Client: What is the target, and where does the binder sit?

Consultant: It is a DUF424 family protein, or possibly one domain of it, from a Candidatus Woesearchaeota archaeon. The site is mostly strands, bordered by helices and loops.

Client: The binder is a nanobody, and both chains are numbered sequentially, without an antibody numbering scheme.

Target: MRCVRSKTSCKIIYIIKIYARLLSHTMMIVKIHKCPDGRKVIAVCDPDVLGKKFEKGELQLDLTTDFYKGEEKDKDELLAEIRKGSCNVNIAGKKSVAFFVESKIIEEDNIIEVDGVPHAQAVIIMDD

Starting binder: EVQLVESGGGLVQAGGSLRLSCVASGISKLSVNMAWYRQPPGNERDWVATINYNNPLYADSVKGRFTVSRDNAKNTLYLQMNSLEPEDTATYYCWDQQRLIWGQGTLVTVSS

A model of the two together, with the target as the first chain:
Amino acid sequence: MRCVRSKTSCKIIYIIKIYARLLSHTMMIVKIHKCPDGRKVIAVCDPDVLGKKFEKGELQLDLTTDFYKGEEKDKDELLAEIRKGSCNVNIAGKKSVAFFVESKIIEEDNIIEVDGVPHAQAVIIMDD
Amino acid sequence: EVQLVESGGGLVQAGGSLRLSCVASGISKLSVNMAWYRQPPGNERDWVATINYNNPLYADSVKGRFTVSRDNAKNTLYLQMNSLEPEDTATYYCWDQQRLIWGQGTLVTVSS
């Protein structure tokens, strides 16, 4: 651990590094939908947006429906599900979208914002 | 009740074009993301395209030939299909992912 400030700052940086390791287990709400073609649509959202409806102009992002009503999963559990096969992902919320950007699954150009809530989608193709 | 109604299907020769429409009723605002699927005769529904506001995604089999678009004022989703091939023959369905609602479908037949 590298200290960059006063003794108080070193203590805070150490705590932050422990917390960052714990925060790597950020929980997302994940719902797996199996489409008739056998392809999966994986809905992913932040817990704090679930059950809410957001509107901007003529657009609506509605997280009150069963589409997003899934189970809590950490990043490793979500990645394991994605790796099982090709899927479409539908992502809402700052933390969930940030995870997929950091994983290089989506690009920032693909992100829209509805009433302060970022939203994106992607197609993930897995090689046989 | 929210309903999605597709239209614009029909018989067309290979190389031709069609424009499909999907009108959403029973809602005041179209969902941010919408999708088109198709079901070839005797097969399962295949994904065709998804649009996230103005950001479309396409299946490889239709990329460059099909264009998905939306008119939010009319609560309508469109699929412009160009350079149609016999393999594009299918019933085309509109899907509202957030509401988990499918339309009734519109048949597209592409002849040789």

Consultant: Every structure and outcome here is a computed prediction, not a measurement. Each trial makes substitutions in the parent, the best binder so far.

Client: The first trial puts leucine in place of Ile51, which grazes target Gln121, and glutamate in place of Arg99, which hydrogen-bonds to target Gln60. Is this predicted to be the better binder?

Consultant: No, predicted worse, with no dependable placement. The charge reversal near target Asp62 may hurt, but the substitutions cannot be separated.

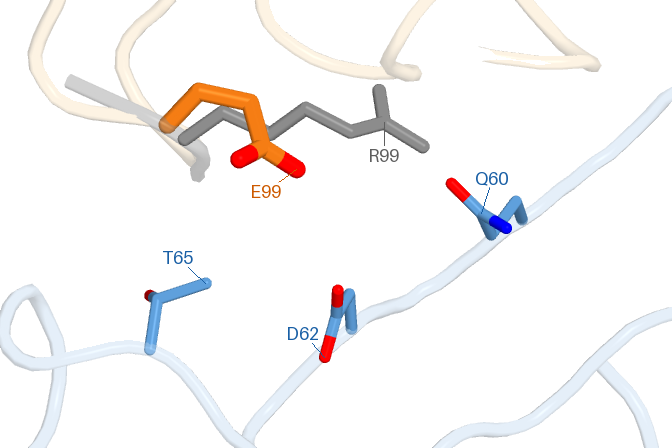
Glutamate in place of Arg99 near target Gln60, Asp62 and Thr65, with the old side chain gray, the new orange and the target blue. Here and below, any dashes link polar atoms that lie close in one sampled model; the text counts only contacts that most of the models share.

Client: Next is leucine in place of Asn52, a CDR2 residue against target Ile112 and Gln121. My colleague expects poorer binding. Do you?

Consultant: Yes, it is predicted worse, and its position is uncertain. This spot may need a polar group.

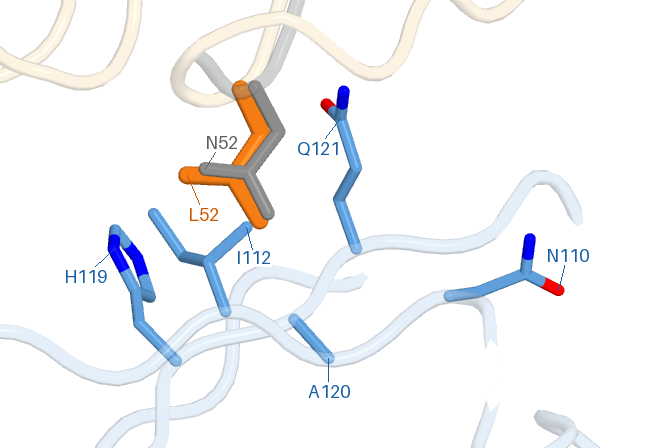
Leucine in place of Asn52, near target Ile112, His119 and Gln121.

Client: Take glutamine in place of Asn52, with tryptophan in place of Tyr53, which touches target Leu59. Does that hold more tightly?

Consultant: Seemingly not; the predicted grip stays similar. Gln52 meets target Ile112, His119 and Ala120, while Trp53 reaches target Lys56 and Leu59. Keeping an amide and an aromatic ring may make the pair tolerable.

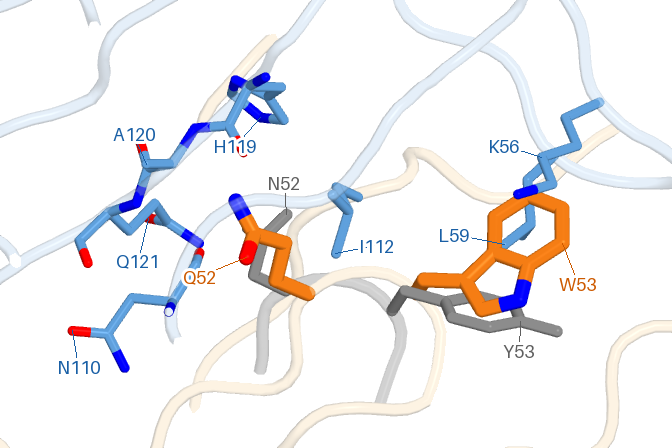
Glutamine and tryptophan in place of Asn52 and Tyr53, near target Lys56, Leu59, Ile112 and His119.

Client: In CDR1, Asn33 hydrogen-bonds to target His119. With arginine in place of Asn33, is binding tightened or loosened?

Consultant: Greatly loosened, by the look of the prediction. No reliable arrangement emerges; arginine is probably too long for the space.

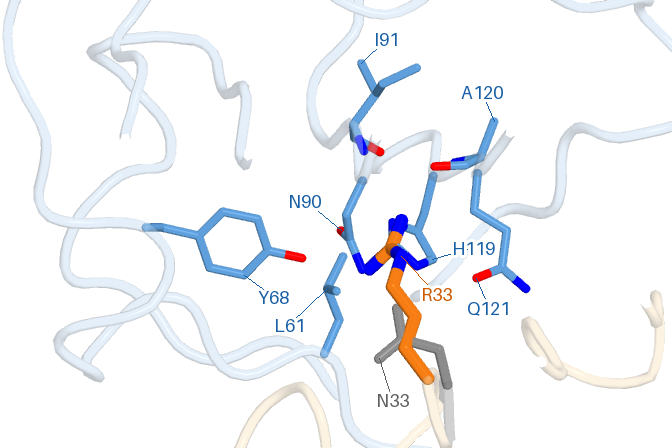
Arginine in place of Asn33, overlaid on the parent's pose near target Asn90, His119 and Gln121.

Client: Lys29 forms a salt bridge with target Glu55 and a hydrogen bond to the target's Gly57 backbone. Is serine in place of Lys29 likely to be harmful?

Consultant: Yes, predicted very harmful, leaving the docking unresolved. Short, uncharged serine presumably cannot replace those links.

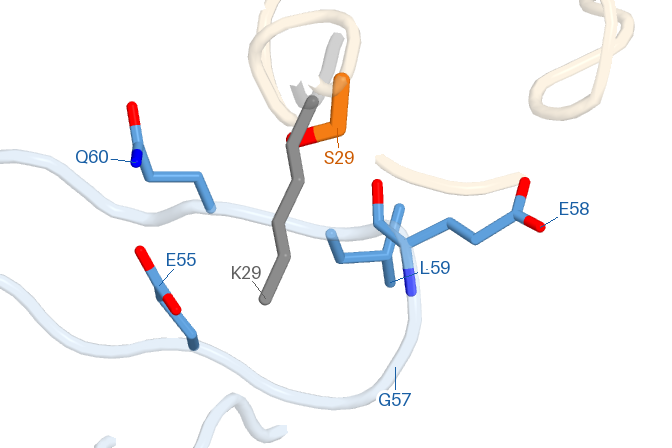
Serine in place of Lys29, overlaid on the parent's pose near target Glu55 and Gly57.

Client: Now proline in place of Asn33, the partner of target His119, and arginine in place of Asn55, which skims target Asp109 through Ile112 and Gln121. Is this predicted to bind better?

Consultant: Yes, far better, and it becomes the parent. Pro33 rests against target Gln121, while Arg55 hydrogen-bonds to the target's Asp109 backbone and lies along its Asn110 and Ile112. The binder shifts, giving up Lys29's salt bridge, as its Trp47, Gln97 and Gln98 gain target Ile125, Val41 and Phe67, respectively. The new seating may explain the gain, but neither substitution can be credited alone.

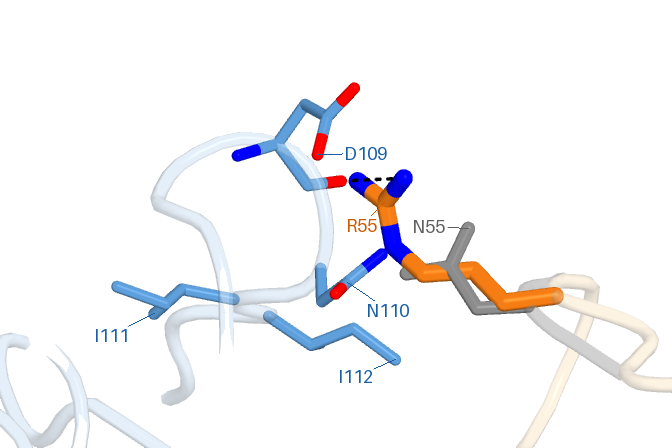
Arginine in place of Asn55, beside target Asp109, Asn110, Ile111 and Ile112.

Client: Leu100, in CDR3, leans on target His33. My colleague suspects asparagine in place of Leu100 binds more poorly. What is your opinion?

Consultant: The prediction agrees, by a wide margin. Asn100 finds no lasting partner, and the binder shifts, regaining Lys29's salt bridge but losing Asn52's hydrogen bond to target His119. Leucine's nonpolar surface may help hold the parent's pose.

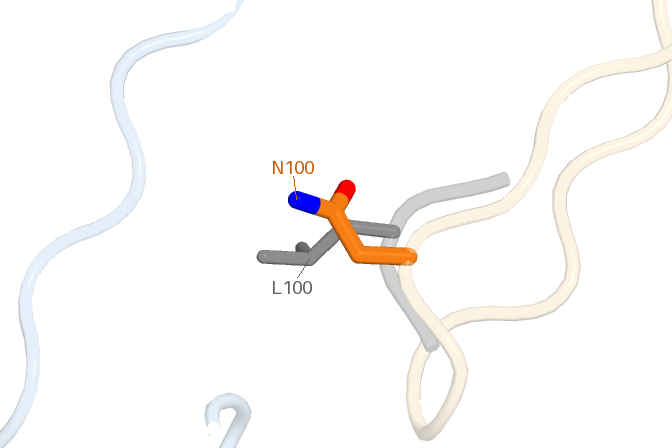
Asparagine in place of Leu100, with the parent overlaid on the new pose and no target residue close enough to draw.

Client: Does lysine in place of Leu100, that same neighbor of target His33, hold more tightly?

Consultant: Seemingly not; the predicted grip loosens sharply, with no trustworthy pose. A charge probably suits this hydrophobic contact poorly too.

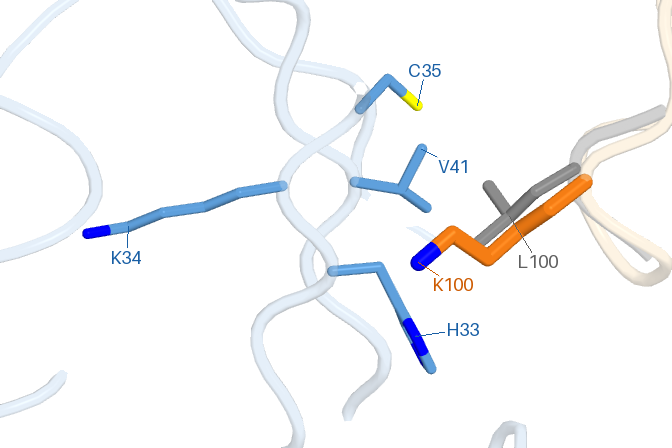
Lysine in place of Leu100, overlaid on the parent's pose near target His33 and Val41.

Client: Asn52 now hydrogen-bonds to target His119, and Tyr53 covers target Leu59 and Ile112. With aspartate in place of Asn52 and arginine in place of Tyr53, is binding tightened or loosened?

Consultant: Much loosened in the model, which cannot settle on a placement. Two charges beside a hydrophobic patch may be costly, though either could be responsible.

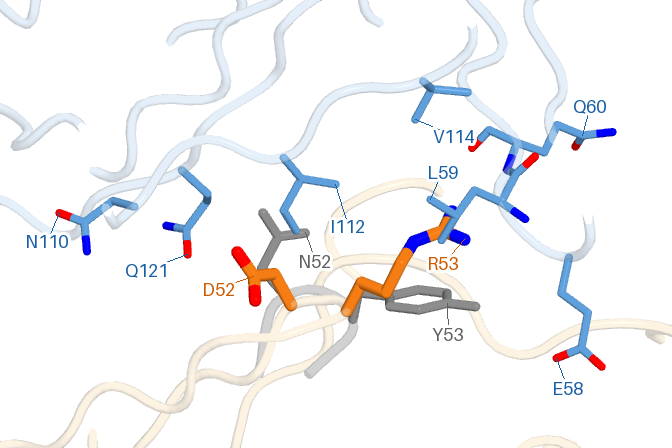
Aspartate and arginine in place of Asn52 and Tyr53, overlaid on the parent's pose near target Leu59, Ile112 and Gln121.

Client: Trp95, in CDR3, spans target Arg39, Val41 and Asn88. Is threonine in place of Trp95 likely to do harm?

Consultant: Yes, severe harm is predicted, and no convincing complex forms. Threonine probably cannot fill the space of the broad ring.

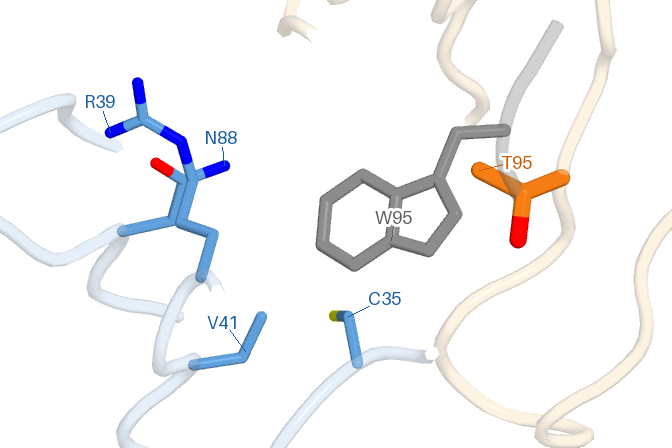
Threonine in place of Trp95, near target Arg39, Val41 and Asn88.

Client: Pro33 sits against target Gln121. Is arginine in place of Pro33 predicted to be better?

Consultant: No, far worse, with the docking in doubt. Arginine fares badly here in both parents, suggesting limited room.

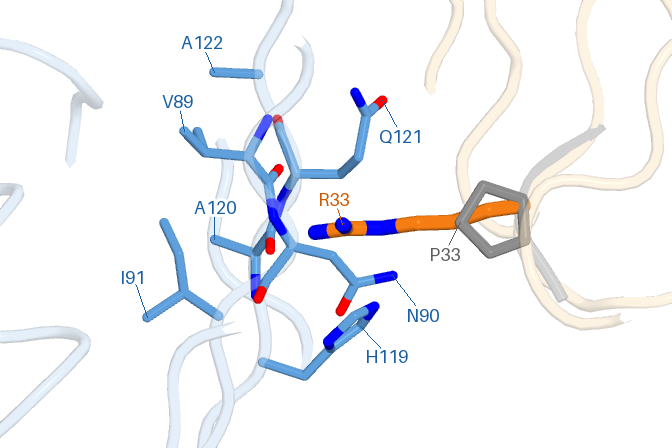
Arginine in place of Pro33, overlaid on the parent's pose near target Asn90, His119 and Gln121.

Client: Leu30, in CDR1, makes no consistent target contact. My colleague thinks threonine in place of Leu30 weakens binding. Is that so?

Consultant: No, predicted binding is comparable, and the parent stays. Thr30 also stays clear of the target, so probably little changes.

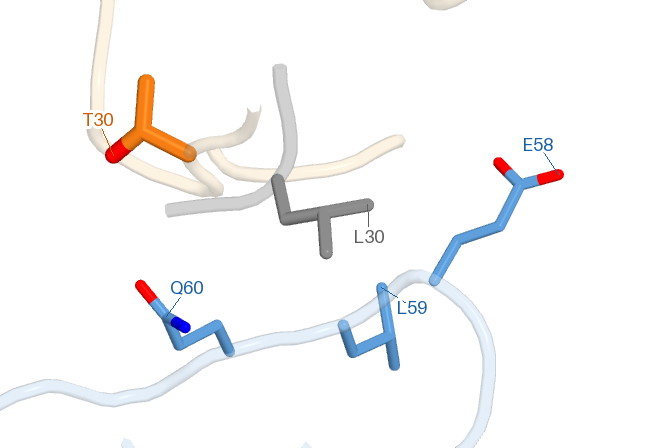
Threonine in place of Leu30, near target Glu58, Leu59 and Gln60.

Client: Does alanine in place of Asn52, which contacts target His119 and Gln121, hold more tightly?

Consultant: Seemingly not; the modelled grip is far looser and the pose unreliable. Alanine cannot make the side-chain hydrogen bond. Only the trial that kept an amide here held level, so that group probably matters.

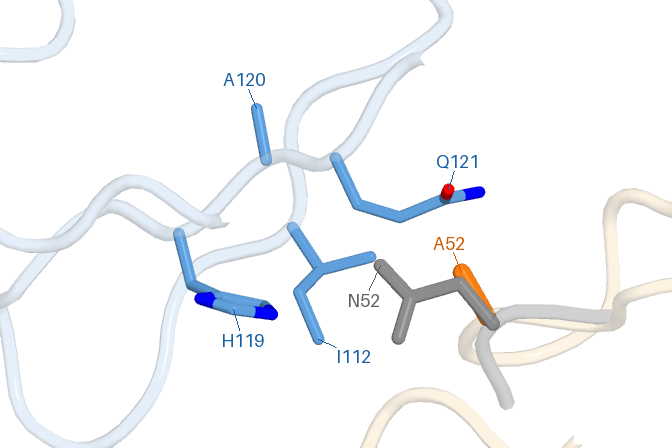
Alanine in place of Asn52, near target His119 and Gln121.

Client: With phenylalanine in place of Leu30, which has no regular partner, is binding tightened or loosened?

Consultant: Greatly loosened, the prediction says. Phe30 brushes target Glu58, Leu59 and Gln60. Lys29's salt bridge returns, but Pro33 leaves target Gln121 and Trp102 leaves target Arg39. The ring may nudge the binder out of place, as smaller threonine does not.

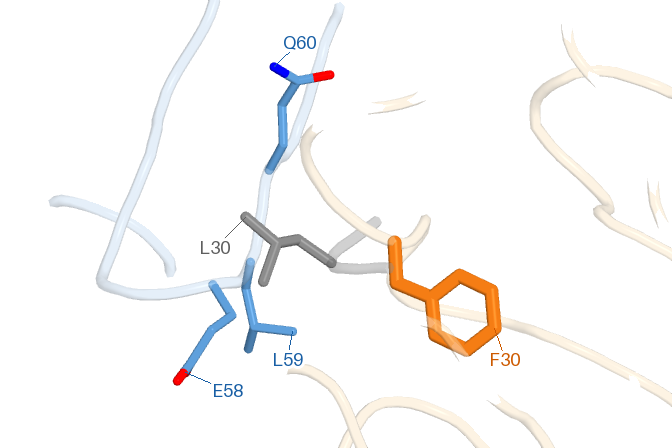
Phenylalanine in place of Leu30, beside target Glu58, Leu59 and Gln60.

Client: Gln98, in CDR3, lies against target Phe67. Is serine in place of Gln98 likely to be harmful?

Consultant: Yes, very harmful by prediction, with no clear binding position. Serine is probably too short to reach that ring.

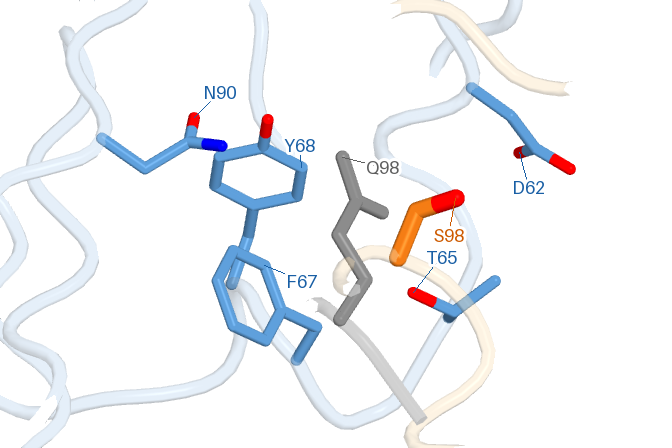
Serine in place of Gln98, near target Phe67, Tyr68 and Asn90.

Client: Thr50, in CDR2, lightly touches target Gln121 and Val123. Is asparagine in place of Thr50 predicted to be better?

Consultant: No, predicted worse. Asn50 hydrogen-bonds to target Asn88 and Gln121, while Pro33 loses its contact with the latter. The contacts do not fully explain this, but added hydrogen bonds guarantee nothing.

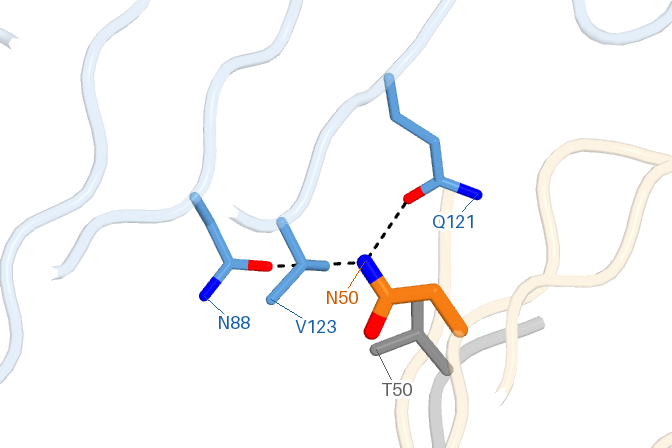
Asparagine in place of Thr50, near target Asn88, Gln121 and Val123.

Client: Val32, in CDR1, has no stable target contact in this parent. My colleague expects proline in place of Val32 to bind more poorly. Do you agree?

Consultant: No, it is predicted to bind more strongly and becomes the parent. Pro32 only grazes target Gln60, and Trp102 gains target Asp37. The contacts explain little; consecutive prolines may stiffen the loop in a useful shape.

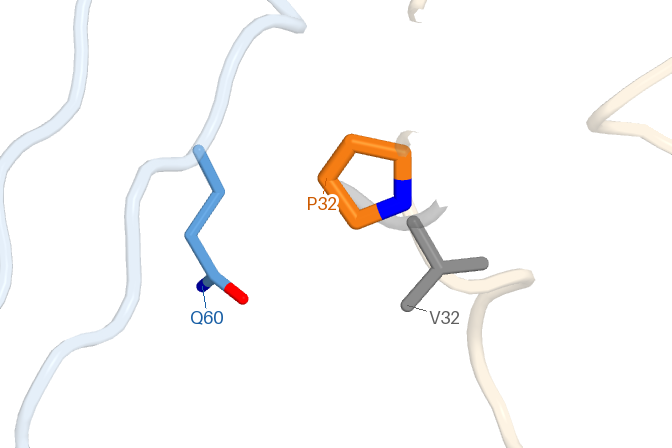
Proline in place of Val32, near target Gln60.

Client: Arg55 hydrogen-bonds to the target backbone at Asp109 and Ile111 and touches target Ile112. Does leucine in place of Arg55 hold more tightly?

Consultant: Seemingly yes, in the prediction, so it is kept. Leu55 nestles against target Asn110 and Ile112. Elsewhere, Gln98 gains a hydrogen bond to target Asn90, and Leu100 reaches target Val41. Covering Ile112, which arginine also does, may matter more than the backbone bonds.

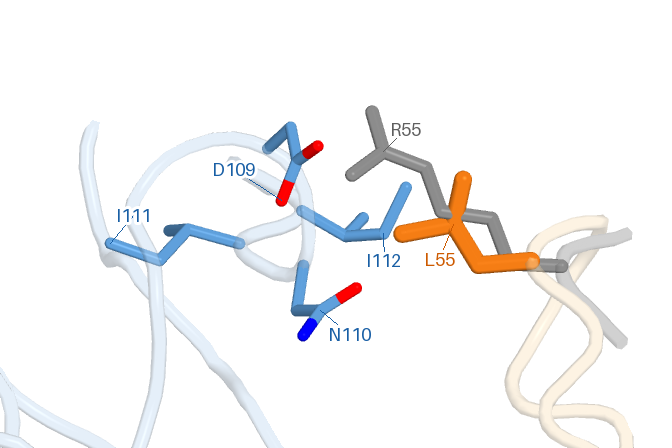
Leucine in place of Arg55, beside target Asp109, Asn110, Ile111 and Ile112.

Client: Which design is best overall?

Consultant: That one, carrying Pro32, Pro33 and Leu55. It is predicted to bind far better than the start, with a confidently modelled interface.

Final binder: EVQLVESGGGLVQAGGSLRLSCVASGISKLSPPMAWYRQPPGNERDWVATINYNLPLYADSVKGRFTVSRDNAKNTLYLQMNSLEPEDTATYYCWDQQRLIWGQGTLVTVSS

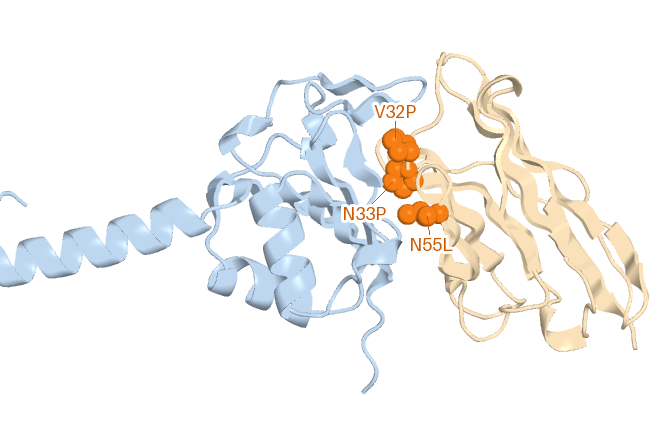
The final complex, with the target pale blue, the binder pale orange and side chains that differ from the start as orange spheres.

Client: What does this target want from a binder?

Consultant: In CDR3, the predictions favor a broad ring at 95 over target Arg39, Val41 and Asn88, glutamine's reach at 98 toward target Phe67, Tyr68 and Asn90, and a hydrophobic side chain at 100 against target His33 and Val41. In CDR2, they favor an amide at 52 for target His119, an aromatic at 53 by target Leu59, and leucine at 55 against target Ile112. In CDR1, they favor proline at 32, alongside the proline at 33 that arrived in a paired substitution. The binder's Tyr37, Trp47, Gln97 and Trp102 also make contacts, though no trial varies them.

The predictions argue against arginine at 33, a bulky ring at 30, asparagine at 50, nonpolar residues at 52, paired charges at 52 and 53, small residues at 95 or 98, and polar or charged ones at 100.